The target is the protein component of ribonuclease P from Clostridia.

Target sequence: MPDVAQGLVLMLPERIRLRKSKEFQRVYLDGKAFYGKFITLRVLSRGDLDDTRFGFAPSRKIRRAVDRNLVKRRYREICRKCYPFLKSGYDVVVNIKESAVTATFAELRDDFYGLLKRAGLFLTS

Starting binder sequence: MKEEFKELAKEAVEKEDLELMMEVIAEWASDEGLDNDEAEAIAAKFKGLYKKDPLEALKSMLKELEQ

Every structure and every statement about binding here comes from computation rather than measurement.

## Mutant 1: K47F

Grafting K47F onto the starting design is predicted to loosen its grip on the target greatly. K47, in the binder's third helix, lies against target L29 and hydrogen-bonds to the backbone of target G31. Phenylalanine cannot make that bond, which may be part of the trouble, but the mutant has no reliable modelled placement to inspect. The starting design remains the running best.

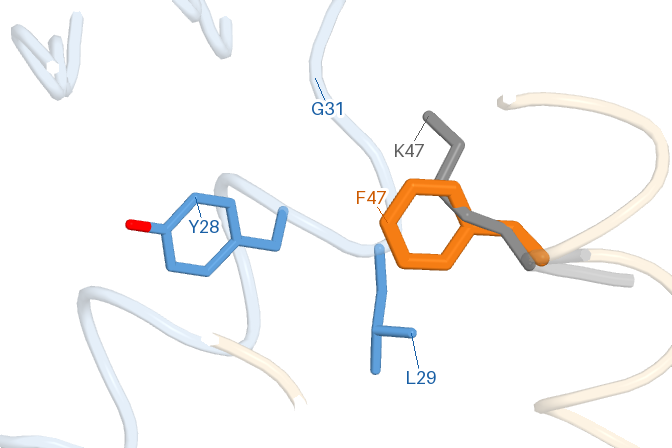
K47F near target Y28, L29 and G31, with the old side chain in gray, the new one in orange and target residues in blue. Throughout, dashed lines are the polar contacts of just the one model drawn; some don't hold up in repeat predictions, and the text doesn't count them.

## Mutant 2: E23L and E40Y

The E23L, E40Y mutant is expected to show much weaker binding than the running best. E23, in the second helix, hydrogen-bonds to target S59 and the R60 backbone, while E40, in the third, bonds to target Y35 and the A33 backbone. Both carboxylates disappear together and the resulting pose is uncertain, so neither swap can be singled out. Both are dropped.

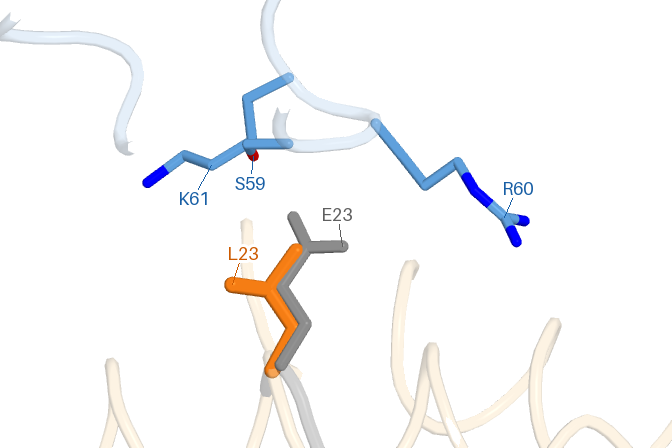
E23L, laid onto the earlier design's pose, beside target S59, R60 and K61.

## Mutant 3: M22F

Against the running best, the M22F mutant wins on predicted affinity. M22, in the second helix, rests against target Y28 and R42. Phenylalanine keeps both neighbors and also reaches target L29, suggesting that a broad ring covers this largely nonpolar patch better. Binder N36 gains hydrogen bonds to target R118 and the A33 and Y35 backbones, although the backbone bond from position 22 to R42 and the bond from binder E27 to target S59 are lost. M22F is carried forward.

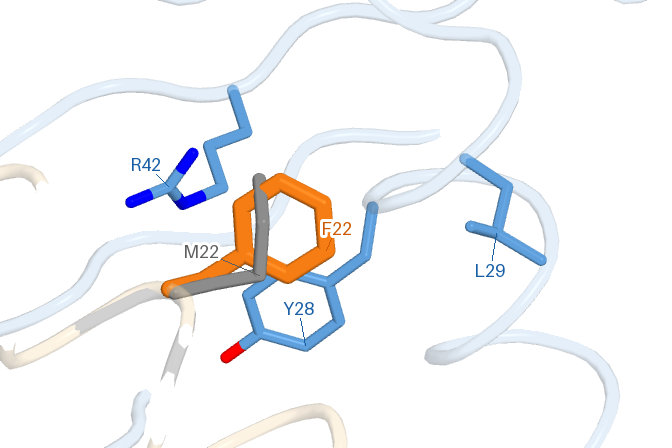
M22F among target Y28, L29 and R42.

## Mutant 4: E23Q and A43E

The E23Q, A43E mutant probably binds more strongly, according to the prediction. Q23 gives up glutamate's hydrogen bond to target S59 but keeps the one to the R60 backbone. In the third helix, A43 only grazes target Y35, whereas E43 lies along it, hydrogen-bonds to it and forms a salt bridge with target R42.

Elsewhere, binder E27 regains target S59, E11 replaces D17 as the partner of target R60, and E40 pairs with target K32, while E4 loses its salt bridge to target K61. The credit cannot be divided between the swaps, and both join the running best.

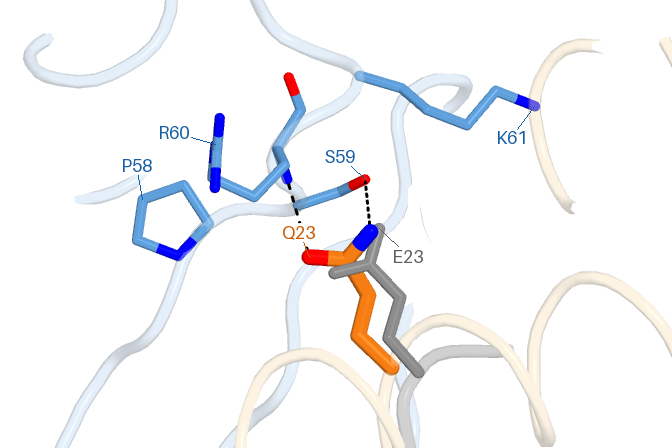
E23Q beside target P58, S59, R60 and K61.

## Mutant 5: E43W

Given E43W, the mutant is expected to fall far short of the running best in binding the target. Tryptophan leans on target Y28 and R42 but forfeits the Y35 hydrogen bond and the R42 salt bridge. Binder K47 also loses its bond to target G31. Added bulk seems a poor substitute for a carboxylate here, and E43 stays.

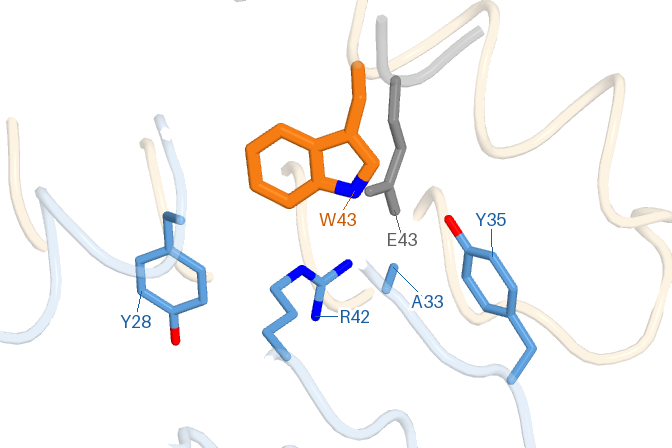
E43W among target Y28, A33, Y35 and R42.

## Mutant 6: Q23T

The predicted effect of Q23T on binding is unfavorable. Glutamine lies along target S59 and R60 and bonds to the R60 backbone, while threonine merely brushes target Y28 and N95. The shorter, branched side chain apparently cannot reach the loop, so Q23 is kept.

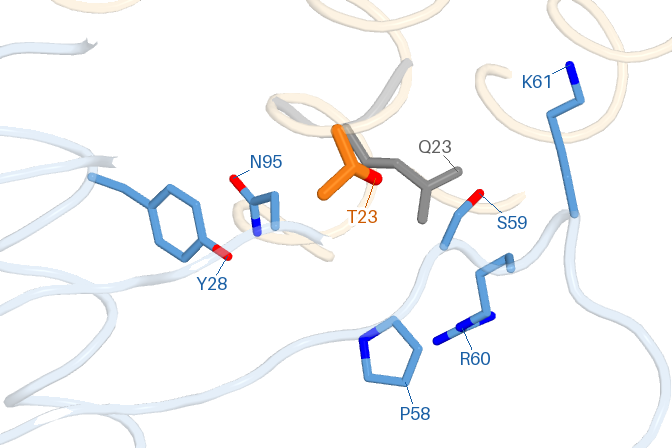
Q23T with target Y28, P58, S59, R60, K61 and N95.

## Mutant 7: F5D and Q23Y

Grafting F5D and Q23Y onto the running best sharply loosens its modelled grip. In the first helix, D5 turns a glancing contact with target K61 into a salt bridge. Y23 spreads across target A57, P58, S59 and N95 and bonds to the backbones of the first two. However, the bond to the R60 backbone is gone, as is the bond from binder E27 to target S59. The new contacts may not repay those losses, though either swap could be responsible. Neither is kept.

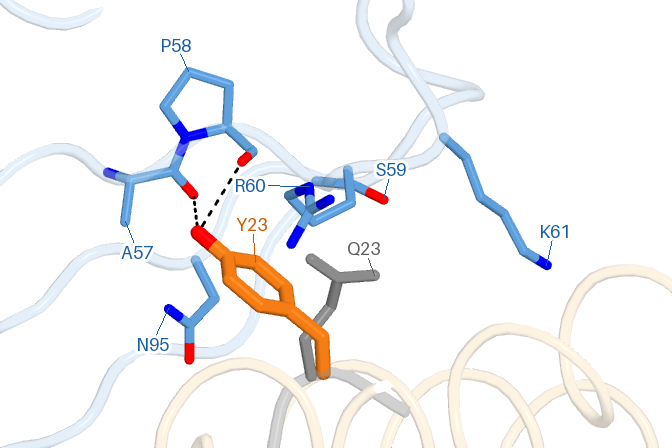
Q23Y with target A57, P58, S59, R60, K61 and N95.

## Mutant 8: N36H and E43Q

The N36H, E43Q mutant is expected to bind far more weakly than the running best. H36, in the third helix, sits against target Y35 as asparagine does. Q43 hydrogen-bonds to target Y35 and R42, but a neutral amide cannot form the salt bridge. The missing charge is a plausible cause, although histidine may contribute. Both swaps are discarded.

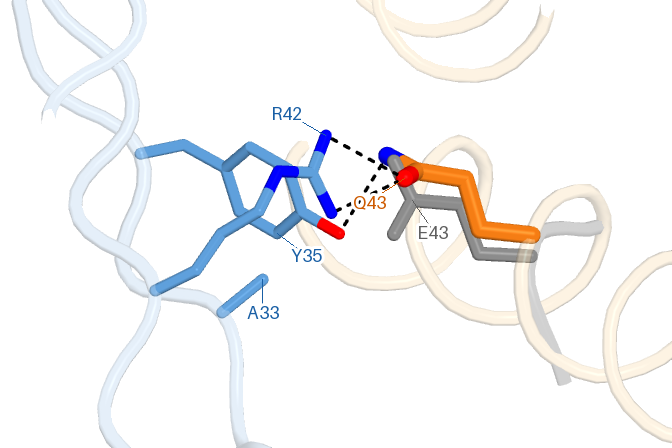
E43Q near target A33, Y35 and R42.

## Mutant 9: L18Q and L20A

Against the running best, the L18Q, L20A mutant loses on predicted affinity. Both positions are in the second helix. L18 nestles against target Q25 and L29, whereas Q18 only skims target Q25 and Y28. A20 still meets target R60, though with a smaller side chain, and binder D17 takes over that arginine's salt bridge from E11. Reduced nonpolar contact at either position could explain the decline, and both leucines stay.

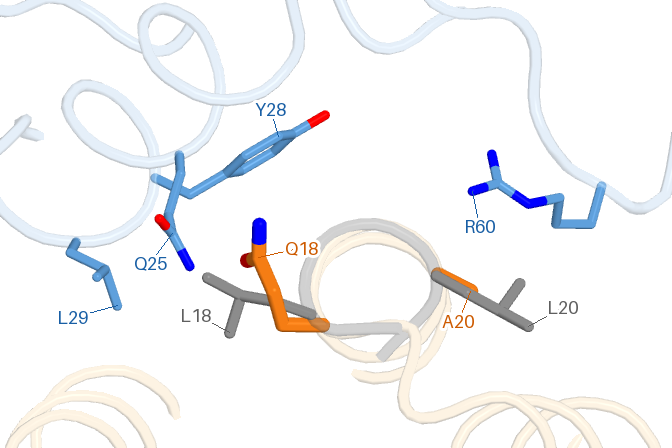
L18Q and L20A with target Q25, Y28, L29 and R60.

## Mutant 10: Q23N, N36I and E43W

The Q23N, N36I, E43W mutant is predicted to bind much less strongly. It shortens the amide that reaches the target R60 backbone, puts a branched hydrocarbon beside target Y35 and removes the acid paired with target R42. No dependable pose emerges. E43W is already very costly alone, so little can be learned about its companions, and all three are dropped.

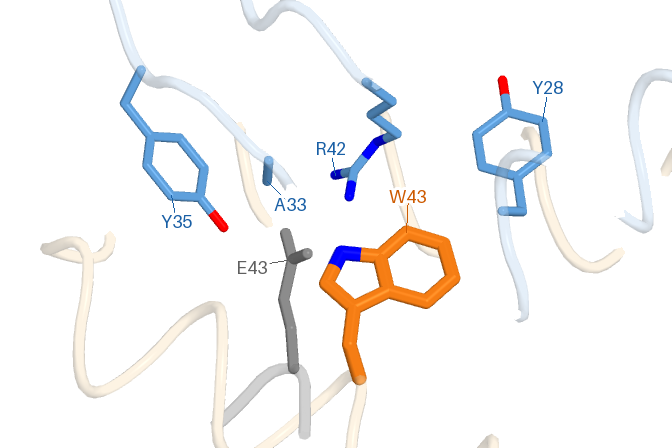
E43W near target Y28, A33, Y35 and R42.

## Mutant 11: E4K and E43M

Given E4K and E43M, the mutant is expected to fall well below the running best in binding. E4, in the first helix, lies against target K61, while K4 finds no stable partner, perhaps because like charges repel. M43 makes only faint contact with target Y35 and R42, and binder F22 and A39 lose touch with R42 and Y35, respectively. Both swaps remove an acid near a basic target residue, and neither is retained.

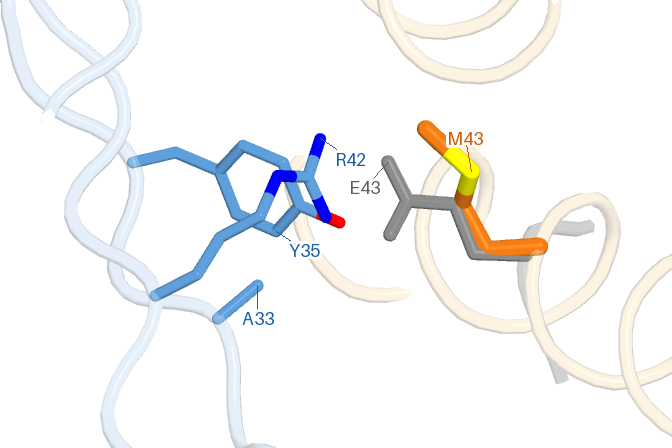
E43M near target A33, Y35 and R42.

## Mutant 12: K47Y and Y50I

The computed effect of K47Y with Y50I on binding is strongly unfavorable. Both third-helix positions still touch target L29. Y47 hydrogen-bonds to target D30 and the L29 backbone in place of lysine's bond to G31. Meanwhile, binder L18 loses target Q25 and L29, and Q23 loses its bond to the target R60 backbone. The pair seems to unsettle the second helix's fit, and the running best is unchanged.

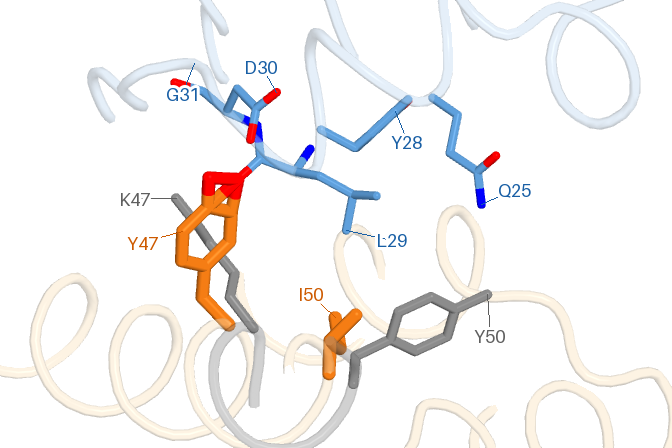
K47Y and Y50I with target Q25, Y28, L29, D30 and G31.

## Mutant 13: L18S, E43M and Y50F

Grafting L18S, E43M and Y50F onto the running best is predicted to weaken its hold severely. The swaps shrink one neighbor of target L29, remove the acid facing target R42 and take the hydroxyl from another L29 neighbor. The complex cannot be modelled with confidence, so contacts offer no way to apportion the loss. None is carried forward.

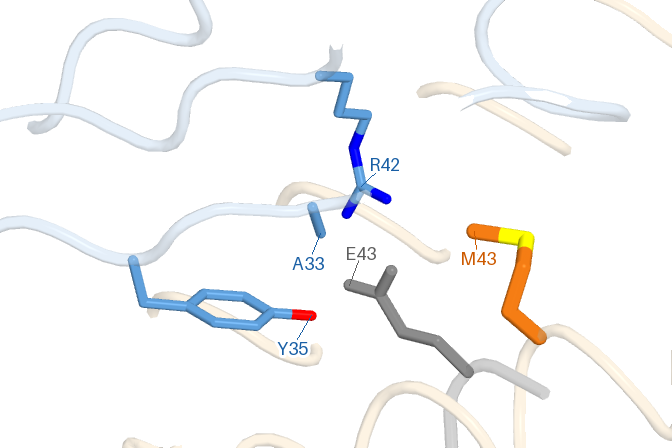
E43M with target A33, Y35 and R42.

## Mutant 14: K47L

The K47L mutant is expected to show weaker binding than the running best. Leucine preserves the contact with target L29 but cannot bond to the G31 backbone, and binder F22 slips away from L29. Together with the aromatic replacements, this suggests that the site uses both lysine's hydrocarbon stem and its polar tip. K47 stays.

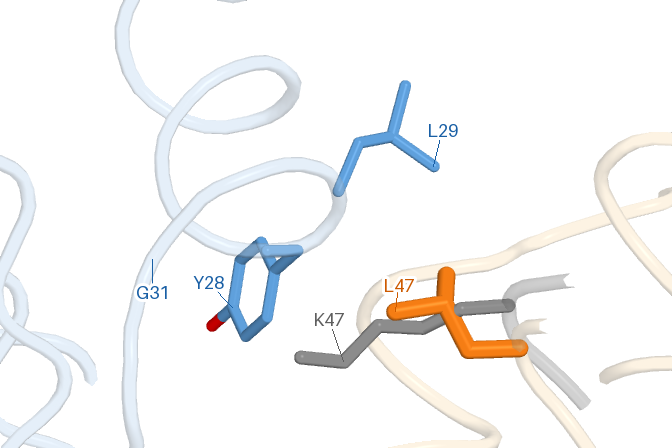
K47L beside target Y28, L29 and G31.

## Mutant 15: E40V

Against the running best, the E40V mutant roughly ties on predicted affinity. The salt bridge to target K32 gives way to a nonpolar contact with target Y35. Either the two are worth about the same or neither matters much. With no clear gain, E40 is retained.

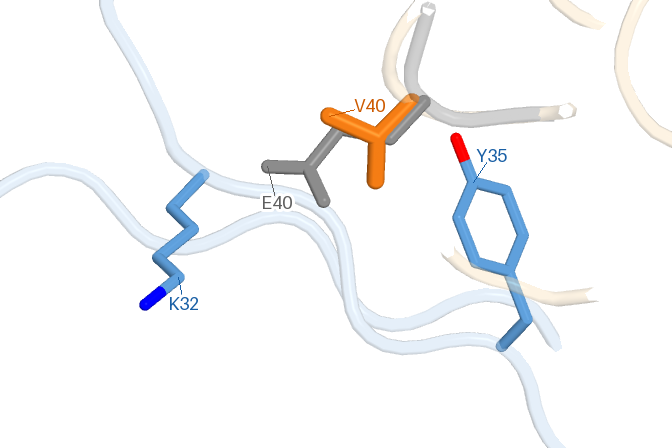
E40V near target K32 and Y35.

## Mutant 16: F5Y, S30Q and N36D

The F5Y, S30Q, N36D mutant is predicted to bind more strongly. Y5 rests against target K61 and hydrogen-bonds to it, where phenylalanine hardly made contact. In the second helix, Q30 does the same with target K97, which serine scarcely reached. D36 stays against target Y35 and adds a salt bridge to target R118. Each swap gives a basic residue a polar partner, though their separate shares are unknown. All three enter the running best.

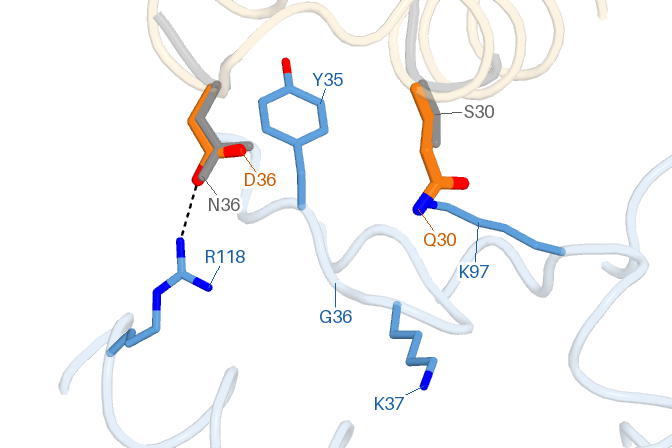
S30Q and N36D with target Y35, G36, K37, K97 and R118.

## Mutant 17: D36V

Given D36V, the mutant is expected to fall short of the running best in binding the target. Valine maintains the contact with target Y35 but loses the salt bridge to target R118, with no other contact changing. This suggests that the carboxylate itself is useful, and D36 is kept.

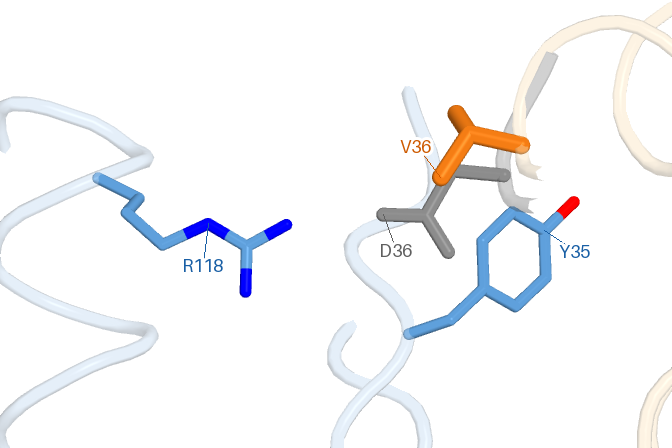
D36V beside target Y35 and R118.

## What the predictions favor

The best design overall is mutant 16, which carries F5Y, M22F, E23Q, S30Q, N36D and A43E. Its modelled interface is confident, and its predicted binding is far better than that of the starting design.

Final binder sequence: MKEEYKELAKEAVEKEDLELMFQVIAEWAQDEGLDDDEAEAIEAKFKGLYKKDPLEALKSMLKELEQ

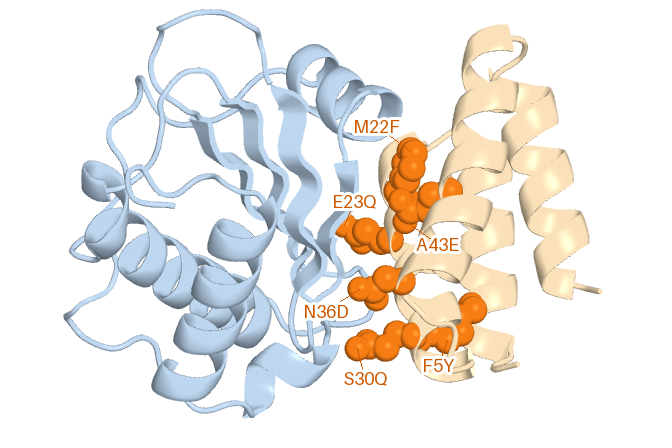
The whole final complex, with the target in pale blue, the binder in pale orange and the side chains that differ from the start as orange spheres.

Around target Y28 and L29, the predictions favor substantial nonpolar cover. Binder F22 improves on methionine, and L18 and Y50 complete the patch, though those two are tested only in combinations. Position 47 does best as lysine, which touches target L29 while bonding to the G31 backbone.

The target's basic residues call for well-placed polar partners. Binder E43 pairs with target R42 while bonding to Y35, and every mutant that replaces it is predicted to bind far more weakly. Binder D36 supplies an acid for target R118. Position 23 suits a side chain of glutamine's length that can bond to the target R60 backbone. Binder Y5 and Q30 offer hydrogen bonds to target K61 and K97, although they are supported only as part of a group. Position 40 is more forgiving, accepting glutamate or valine.

The predictions argue against removing the acids at binder positions 36 and 43, putting a short or bulky residue at 23, replacing K47 with a hydrophobic or aromatic residue, or trimming the leucines at 18 and 20 together. Fresh contacts are not enough if established ones are lost in making them.